# A helical minibinder against a DUF721 protein

The target is a bacterial DUF721 domain-containing protein, possibly a single domain of it.

Target sequence: MKKIGQIIKNKNPFGGKTVLDEKTVFYIFAKVIQEEFGKQGNANLSPDFYKNGKIFVKTESSNWANELWLNRQKIIREINKELGMEEVKEIKLSK

Starting design, an 82-residue minibinder: SAEERQRRMDARVRRILRLFERLINDFEDAIKGGRTDEGRILIYALSYMLKRLEKHTRDPADARRLRRLKARFQRLVRDHYQ

The predicted pose of the binder on its target:
Amino acid sequence: MKKIGQIIKNKNPFGGKTVLDEKTVFYIFAKVIQEEFGKQGNANLSPDFYKNGKIFVKTESSNWANELWLNRQKIIREINKELGMEEVKEIKLSK
Amino acid sequence: SAEERQRRMDARVRRILRLFERLINDFEDAIKGGRTDEGRILIYALSYMLKRLEKHTRDPADARRLRRLKARFQRLVRDHYQ
């Protein structure tokens, strides 16, 4: 029987590299934000980087930070629906 | 097992092939709409995806689908972006 640690080490077939480039994730993010919040959303919510299933988003606006947090579960679902796979796990605010 | 890992990889490749086709559709729509900035972003994303798909596609049916989609993508680039 495999140790518990070995069981959870079942790796991505692509050798730990993501199949999806950060730019693809950002394109899909921008598409979903456009649909949810329109042009103002895209102007105020900038994807900063993508790592370990997390999209880090930059904004200068506390109102838009609030809108993003209030809708984060819906946005994650829509991104994964557009991707056709469960890749994005979290949305966070970057500093 | 190795057999199960290969099946999971093939399934993941197949999902990415579907995404690849959807993004080619978006690329064609951006071309029709004159949205050049979106088109350049999609060329970069599609080129990256194509490279990864060519490296990892093992199933013969998936490989045939990839060849068709590659040809479509390359034709759109040639005809509209030279």
């Amino acid at each position: 029987m495999k140790k518990i640690g070995q069981i959870i080490k079942n790796k991505n077939p692509f050798g730990g590299k993501t199949v999806l480039d950060e730019k693809t994730v950002f394109y899909i993010f921008a598409k979903v934000i456009q649909e949810e919040f329109g042009k103002q959303g895209n102007a105020n919510l900038s994807p900063d980087f993508y790592k370990n299933g997390k999209i880090f988003v930059k904004t200068e606006s506390s109102n838009w930070a609030n809108e993003l947090w209030l809708n984060r579960q819906k946005i994650i679902r829509e991104i994964n629906k557009e991707l056709g796979m469960e890749e994005v796990k979290e949305i966070k605010l970057s500093k | 097992s190795a057999e199960e890992r290969q099946r999971r990889m093939d399934a993941r490749v197949r999902r990415i092939l579907r995404l690849f086709e959807r993004l080619i559709n978006d690329f064609e729509d951006a071309i029709k709409g004159g949205r050049t900035d979106e088109g350049r972003i999609l060329i970069y994303a599609l080129s990256y995806m194509l490279k990864r798909l060519e490296k990892h596609t093992r199933d013969p049916a998936d490989a045939r689908r990839l060849r068709r989609l590659k040809a479509r993508f390359q034709r759109l680039v040639r005809d509209h972006y030279q």

The site spans loops and helices of the target. Its loops offer nonpolar Pro13, Phe14, Val19, Leu20 and Met85, along with acidic Asp21, while its helices present Lys23, Thr24, Tyr27, Lys31, Glu82 and Leu83. The binder meets this surface with its first two helices.

Every structure and outcome here comes from computation, and none from experiment. Each mutant is made from the best design so far and compared with it.

## Around target Tyr27 and Met85

The first mutant carries E38M in helix 2, where the binder's Glu38 hydrogen-bonds to target Tyr27 and rests against it. The edit is predicted to be harmless but brings no gain, so the starting design stays. Met38 keeps the packing without the hydrogen bond, suggesting that this bond is dispensable. The pose also shifts: binder Asp26 settles against Tyr27, while binder Met9 and Val13 leave target Pro13 and Phe14.

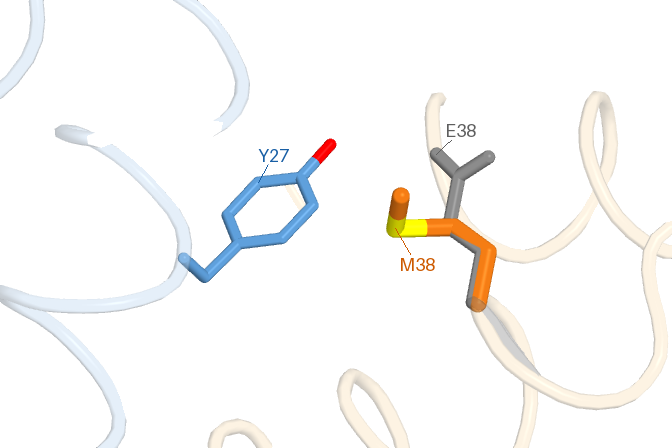
E38M beside target Tyr27, with the old binder laid onto the new pose, the old side chain in gray, the new in orange and the target in blue. The close-ups each come from a single predicted structure, whose polar contacts are dashed; some don't hold up in repeat predictions, and the text doesn't count them.

R12F, R22P and A45L come together. Binder Arg12 lies against target Phe14 and forms a salt bridge with Glu87, Arg22 hydrogen-bonds to the target backbone at Glu82 and Leu83, and Ala45 grazes target Thr24. This mutant scores far below the starting design. No reliable pose emerges. Proline may disrupt helix 1, though its effect cannot be separated from the others.

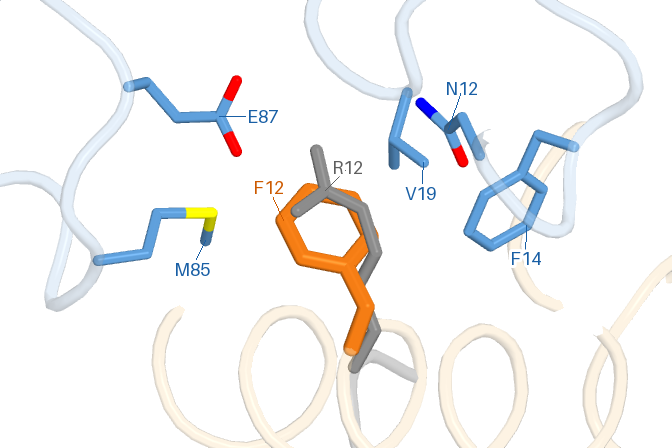
R12F laid onto the earlier pose, near target Phe14, Val19, Met85 and Glu87.

R15V shortens a helix 1 arginine that leans on target Met85. Predicted binding is about the same, and the edit is not kept. Val15 touches target Gly84 and Met85, while binder Arg22 loses its hydrogen bond to target Leu83. The charge at position 15 appears to matter little.

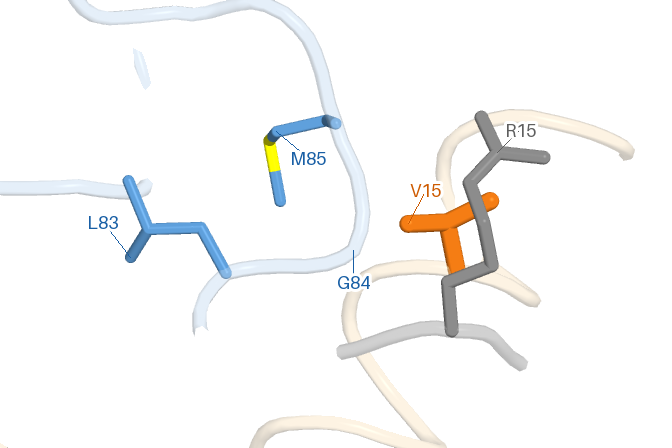
R15V with target Leu83, Gly84 and Met85.

The next mutant combines I16N, D26K and L42F. Binder Ile16 sits among target Phe14, Val19 and Met85; Asp26 hydrogen-bonds to target Tyr27 and pairs with Lys31; and Leu42 packs against that same tyrosine. The combination underperforms badly in silico and cannot be placed with confidence. A polar amide in a greasy patch and a lysine facing target Lys31 are both plausible causes.

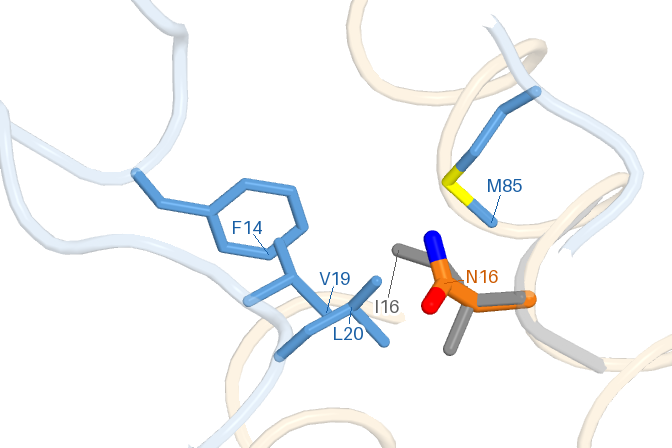
I16N laid onto the earlier pose, among target Phe14, Val19, Leu20 and Met85.

## Helix 1 and the target's Phe14 loop

R5A removes an arginine early in helix 1 that has no lasting contact with the target. The predicted effect is neutral, leaving the starting design in place. Ala5 makes no steady contact either, which probably explains the indifference.

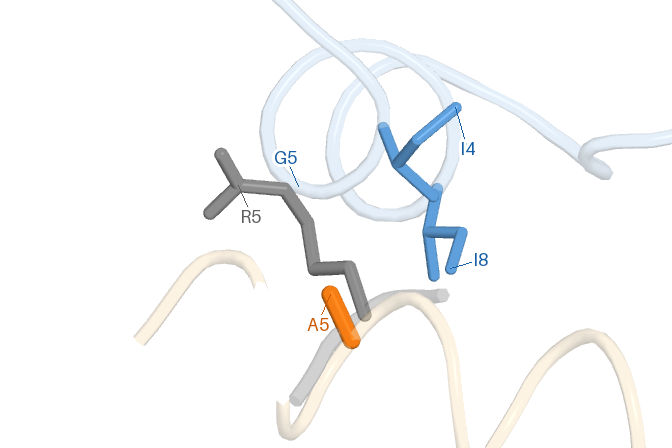
R5A with target Ile4, Gly5 and Ile8, the old binder laid onto the new pose.

R12L, L19M and H56V alter binder Arg12, which meets target Phe14 and Glu87; Leu19, which rests on target Leu83; and His56, which reaches Phe14 from helix 2. The mutant is predicted to bind far more weakly. With no dependable pose, contacts cannot explain the loss or single out an edit.

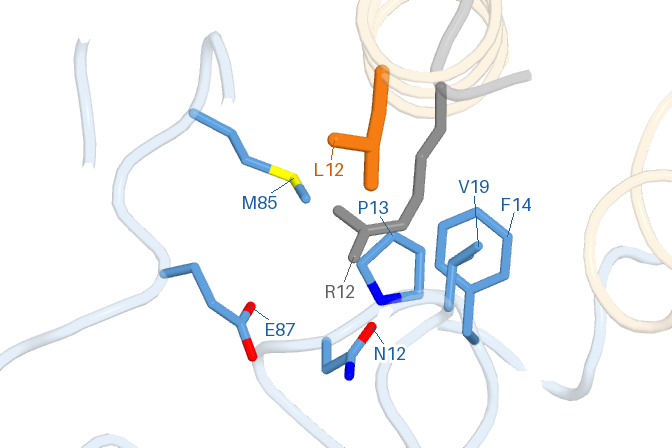
R12L near target Pro13, Phe14, Val19, Met85 and Glu87.

R12M changes only the binder arginine that packs against target Phe14 and pairs with Glu87. It is predicted to be helpful, and this mutant becomes the best design so far. Met12 gives up the salt bridge but contacts target Pro13, Phe14 and Val19. A flexible nonpolar chain seems to suit this loop, even though binder Val13 loses target Phe14 and binder Ile16 loses target Met85.

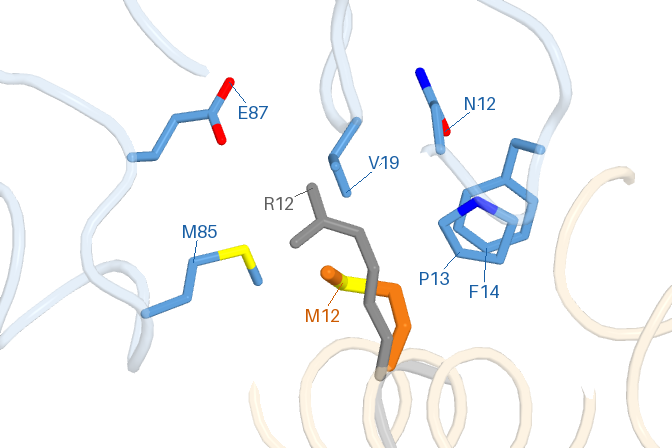
R12M among target Pro13, Phe14, Val19, Met85 and Glu87.

## Helix 2 beside target Lys23

Y44G strips away a helix 2 tyrosine that lies against target Lys23. The mutant outperforms the best design so far in silico, so Gly44 is carried forward with Met12. The glycine only brushes target Asp21 and Lys23, but binder Ala45 now packs against Lys23. Removing the ring may let the helix sit closer.

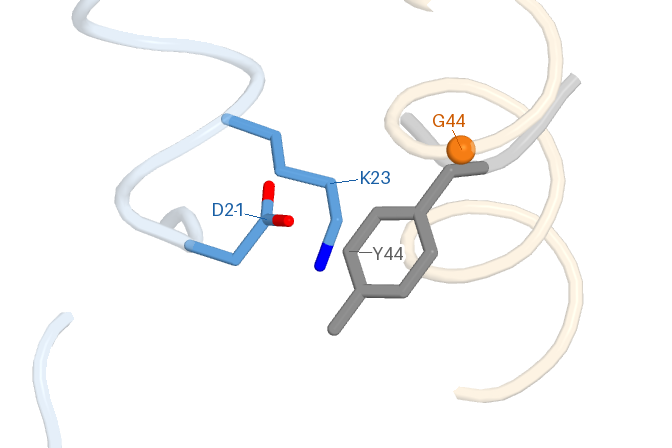
Y44G beside target Asp21 and Lys23.

## The middle of helix 1

M12R restores arginine where binder Met12 now touches target Pro13, Val19 and Met85. The predicted effect is negative, and methionine stays. Arg12 merely skims target Asn12 and Phe14. Binder Val13 regains its contact with Phe14, apparently too little to replace the methionine's packing.

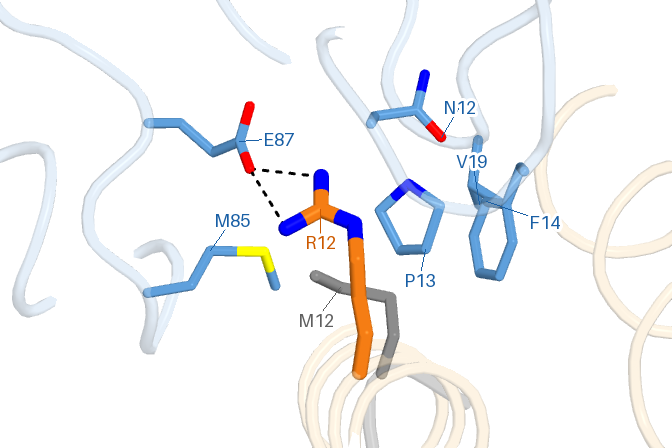
M12R with target Asn12, Pro13, Phe14, Val19 and Met85.

L19D and D26M are paired next. Binder Leu19 nestles against target Leu20 and Leu83, while Asp26 packs against target Tyr27, hydrogen-bonds to it and forms a salt bridge with Lys31. Together the edits are predicted to be very harmful, and no trustworthy pose results. Placing a charge between leucines could be costly, as could losing the polar contacts at position 26.

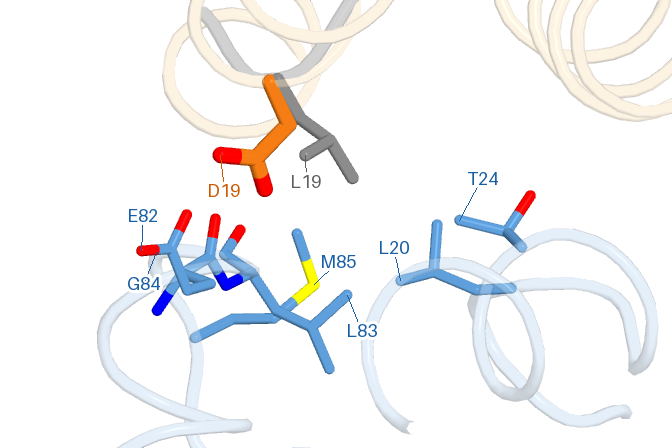
L19D laid onto the earlier pose, near target Leu20, Thr24, Leu83 and Met85.

M12E, R15M and L19R run along helix 1. Binder Met12 contacts target Pro13, Val19 and Met85, Arg15 also touches Met85, and Leu19 covers target Leu20 and Leu83. This mutant scores far below the best design so far. Its placement is uncertain, but new charges facing nonpolar surface are a likely liability.

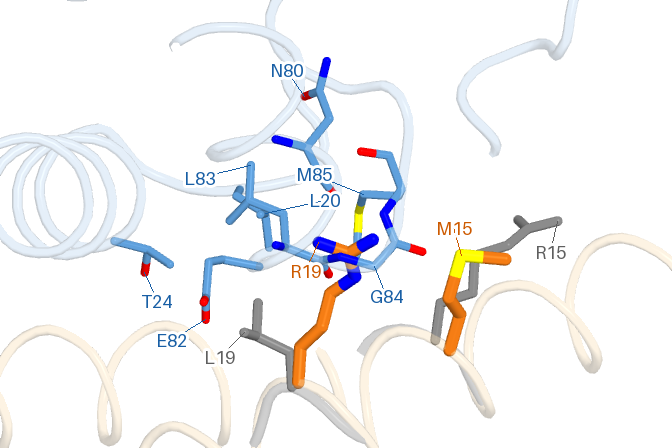
L19R and R15M laid onto the earlier pose, near target Leu20, Leu83, Gly84 and Met85.

M12E alone replaces the methionine lying on target Pro13, Val19 and Met85. Much weaker binding is predicted, and the edit is dropped. Glu12 touches target Pro13 and Phe14 but not Val19 or Met85, although binder Ile16 recovers Met85. The nonpolar patch probably cannot repay the cost of stripping water from a carboxylate.

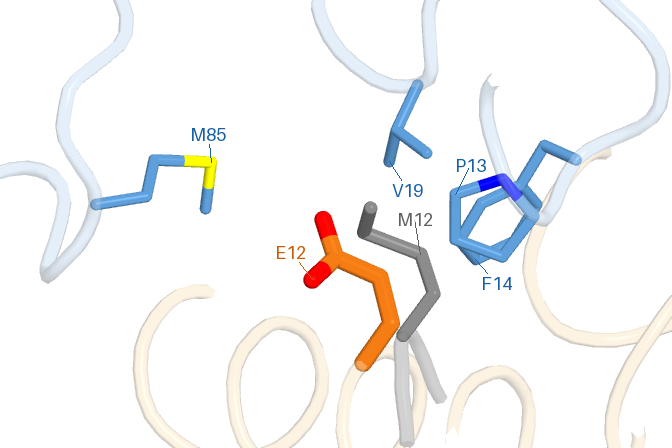
M12E among target Pro13, Phe14, Val19 and Met85.

## Both helices, from target Pro13 to Tyr27

R8A and R52K change a helix 1 arginine that grazes target Pro13 and a helix 2 arginine that rests on target Phe14. The pair is predicted to bind far more tightly, and both edits are kept. Ala8 packs against Pro13, while Lys52 retains Phe14 and adds a hydrogen bond to the backbone of target Val19. Either a snugger fit or the new bond could be responsible, since neither edit is tested alone.

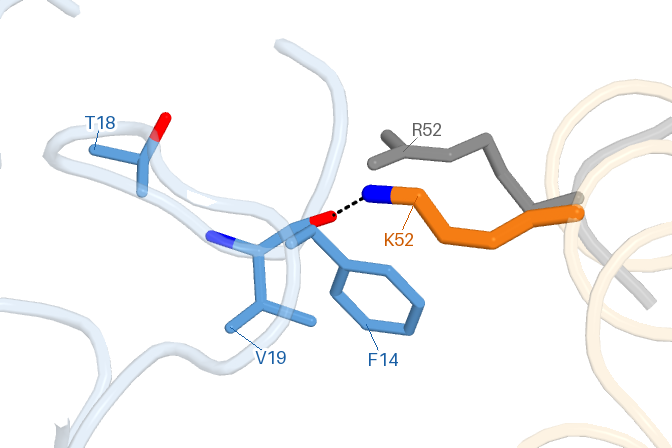
R52K with target Phe14, Thr18 and Val19.

D26F, A45L and H56Y each enlarge a side chain. Binder Asp26 has its hydrogen bond to target Tyr27 and salt bridge to Lys31, Ala45 sits on target Lys23 and Thr24, and His56 meets target Phe14. The mutant underperforms in silico and is set aside. In a shifted pose, Phe26 packs against Tyr27 and Lys31 without the polar bonds, Leu45 extends to Tyr27, and binder Glu38 pairs with Lys31. Tyr56, however, only brushes target Pro13; binder Met9 loses Phe14, and binder Met12 loses both Pro13 and Phe14. The added bulk may lever the binder off the loop.

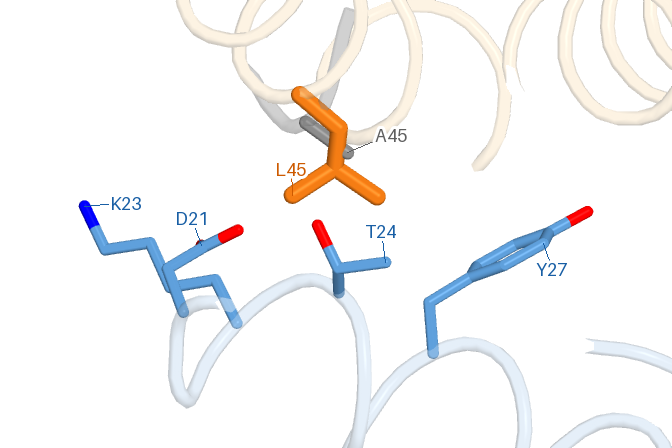
A45L beside target Asp21, Lys23, Thr24 and Tyr27.

R15K, Y48G and M49V arrive together. Binder Arg15 leans on target Met85, Tyr48 covers target Leu20 and Asp21, and Met49 lightly touches target Leu20 and Thr24. The predicted effect is positive, making this the best design so far. Lys15 keeps Met85, Gly48 scarcely reaches Asp21, and Val49 packs against Thr24. The backbone of binder Ala45 gains a hydrogen bond to Thr24, and binder Arg22 gains one to the backbone of target Leu83, while binder Glu38 stops packing against target Tyr27. Smaller side chains may again help helix 2 settle, though no edit is isolated.

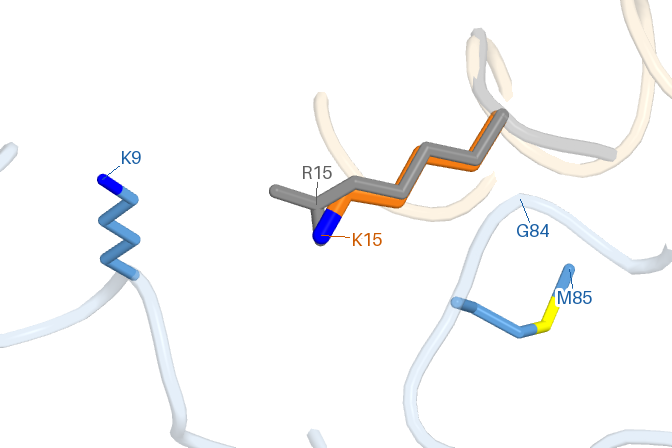
R15K with target Lys9, Gly84 and Met85.

A45V and D79E change the binder alanine that packs and hydrogen-bonds with target Thr24, and a helix 3 aspartate with no steady target contact. The mutant scores about level with the best design so far and is not adopted. Val45 touches target Lys23 and Thr24 without the hydrogen bond, and Glu79 stays off the interface. Binder Glu38 regains packing on target Tyr27 as binder Ile41 loses it, and binder Val49 leaves Thr24. Gains and losses seem to cancel.

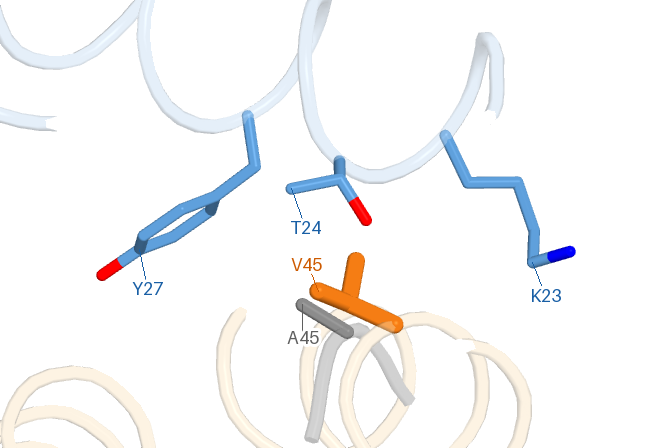
A45V beside target Lys23, Thr24 and Tyr27.

## The whole interface

The best design overall carries R8A, R12M, R15K, Y44G, Y48G, M49V and R52K. It scores far above the start, with a confidently predicted interface.

Final sequence: SAEERQRAMDAMVRKILRLFERLINDFEDAIKGGRTDEGRILIGALSGVLKKLEKHTRDPADARRLRRLKARFQRLVRDHYQ

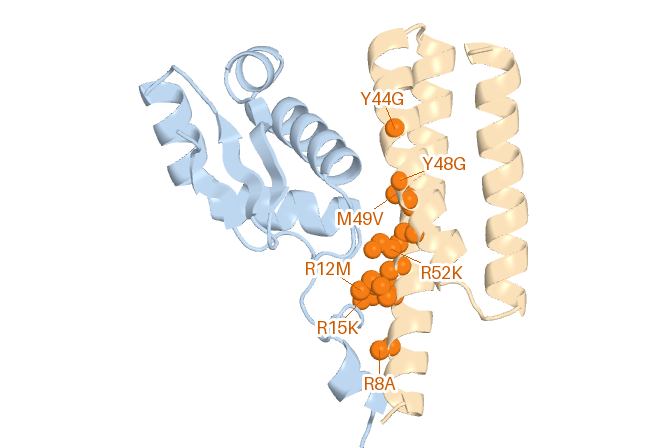
The final complex, with the target in pale blue, the binder in pale orange and side chains that differ from the start as orange spheres.

The predictions favor a nonpolar stripe along binder helix 1, where Met9, Met12, Ile16 and Leu19 cover target Pro13, Phe14, Val19, Leu20, Leu83 and Met85. Position 12 gives the clearest evidence, with methionine preferred to arginine and strongly preferred to glutamate. Beyond the stripe, binder Arg22 bonds to the target backbone and Asp26 engages target Tyr27 and Lys31, though neither is tested alone. Binder Leu23, Ile41 and Leu42 surround that tyrosine with hydrophobic packing.

On helix 2, the predictions favor small residues facing target Asp21, Lys23 and Thr24: glycine at 44, alanine or valine at 45 and, as part of a group, Gly48 and Val49. Binder Lys52, which reaches the backbone of the target's loop, is favored together with Ala8. Positions 5, 15 and 38 tolerate the single edits tried.

The main thing to avoid is charge at binder position 12. Combined mutants also argue, less directly, against polar residues at 16 and 19, proline within helix 1, and added bulk that draws the binder away from target Pro13 and Phe14.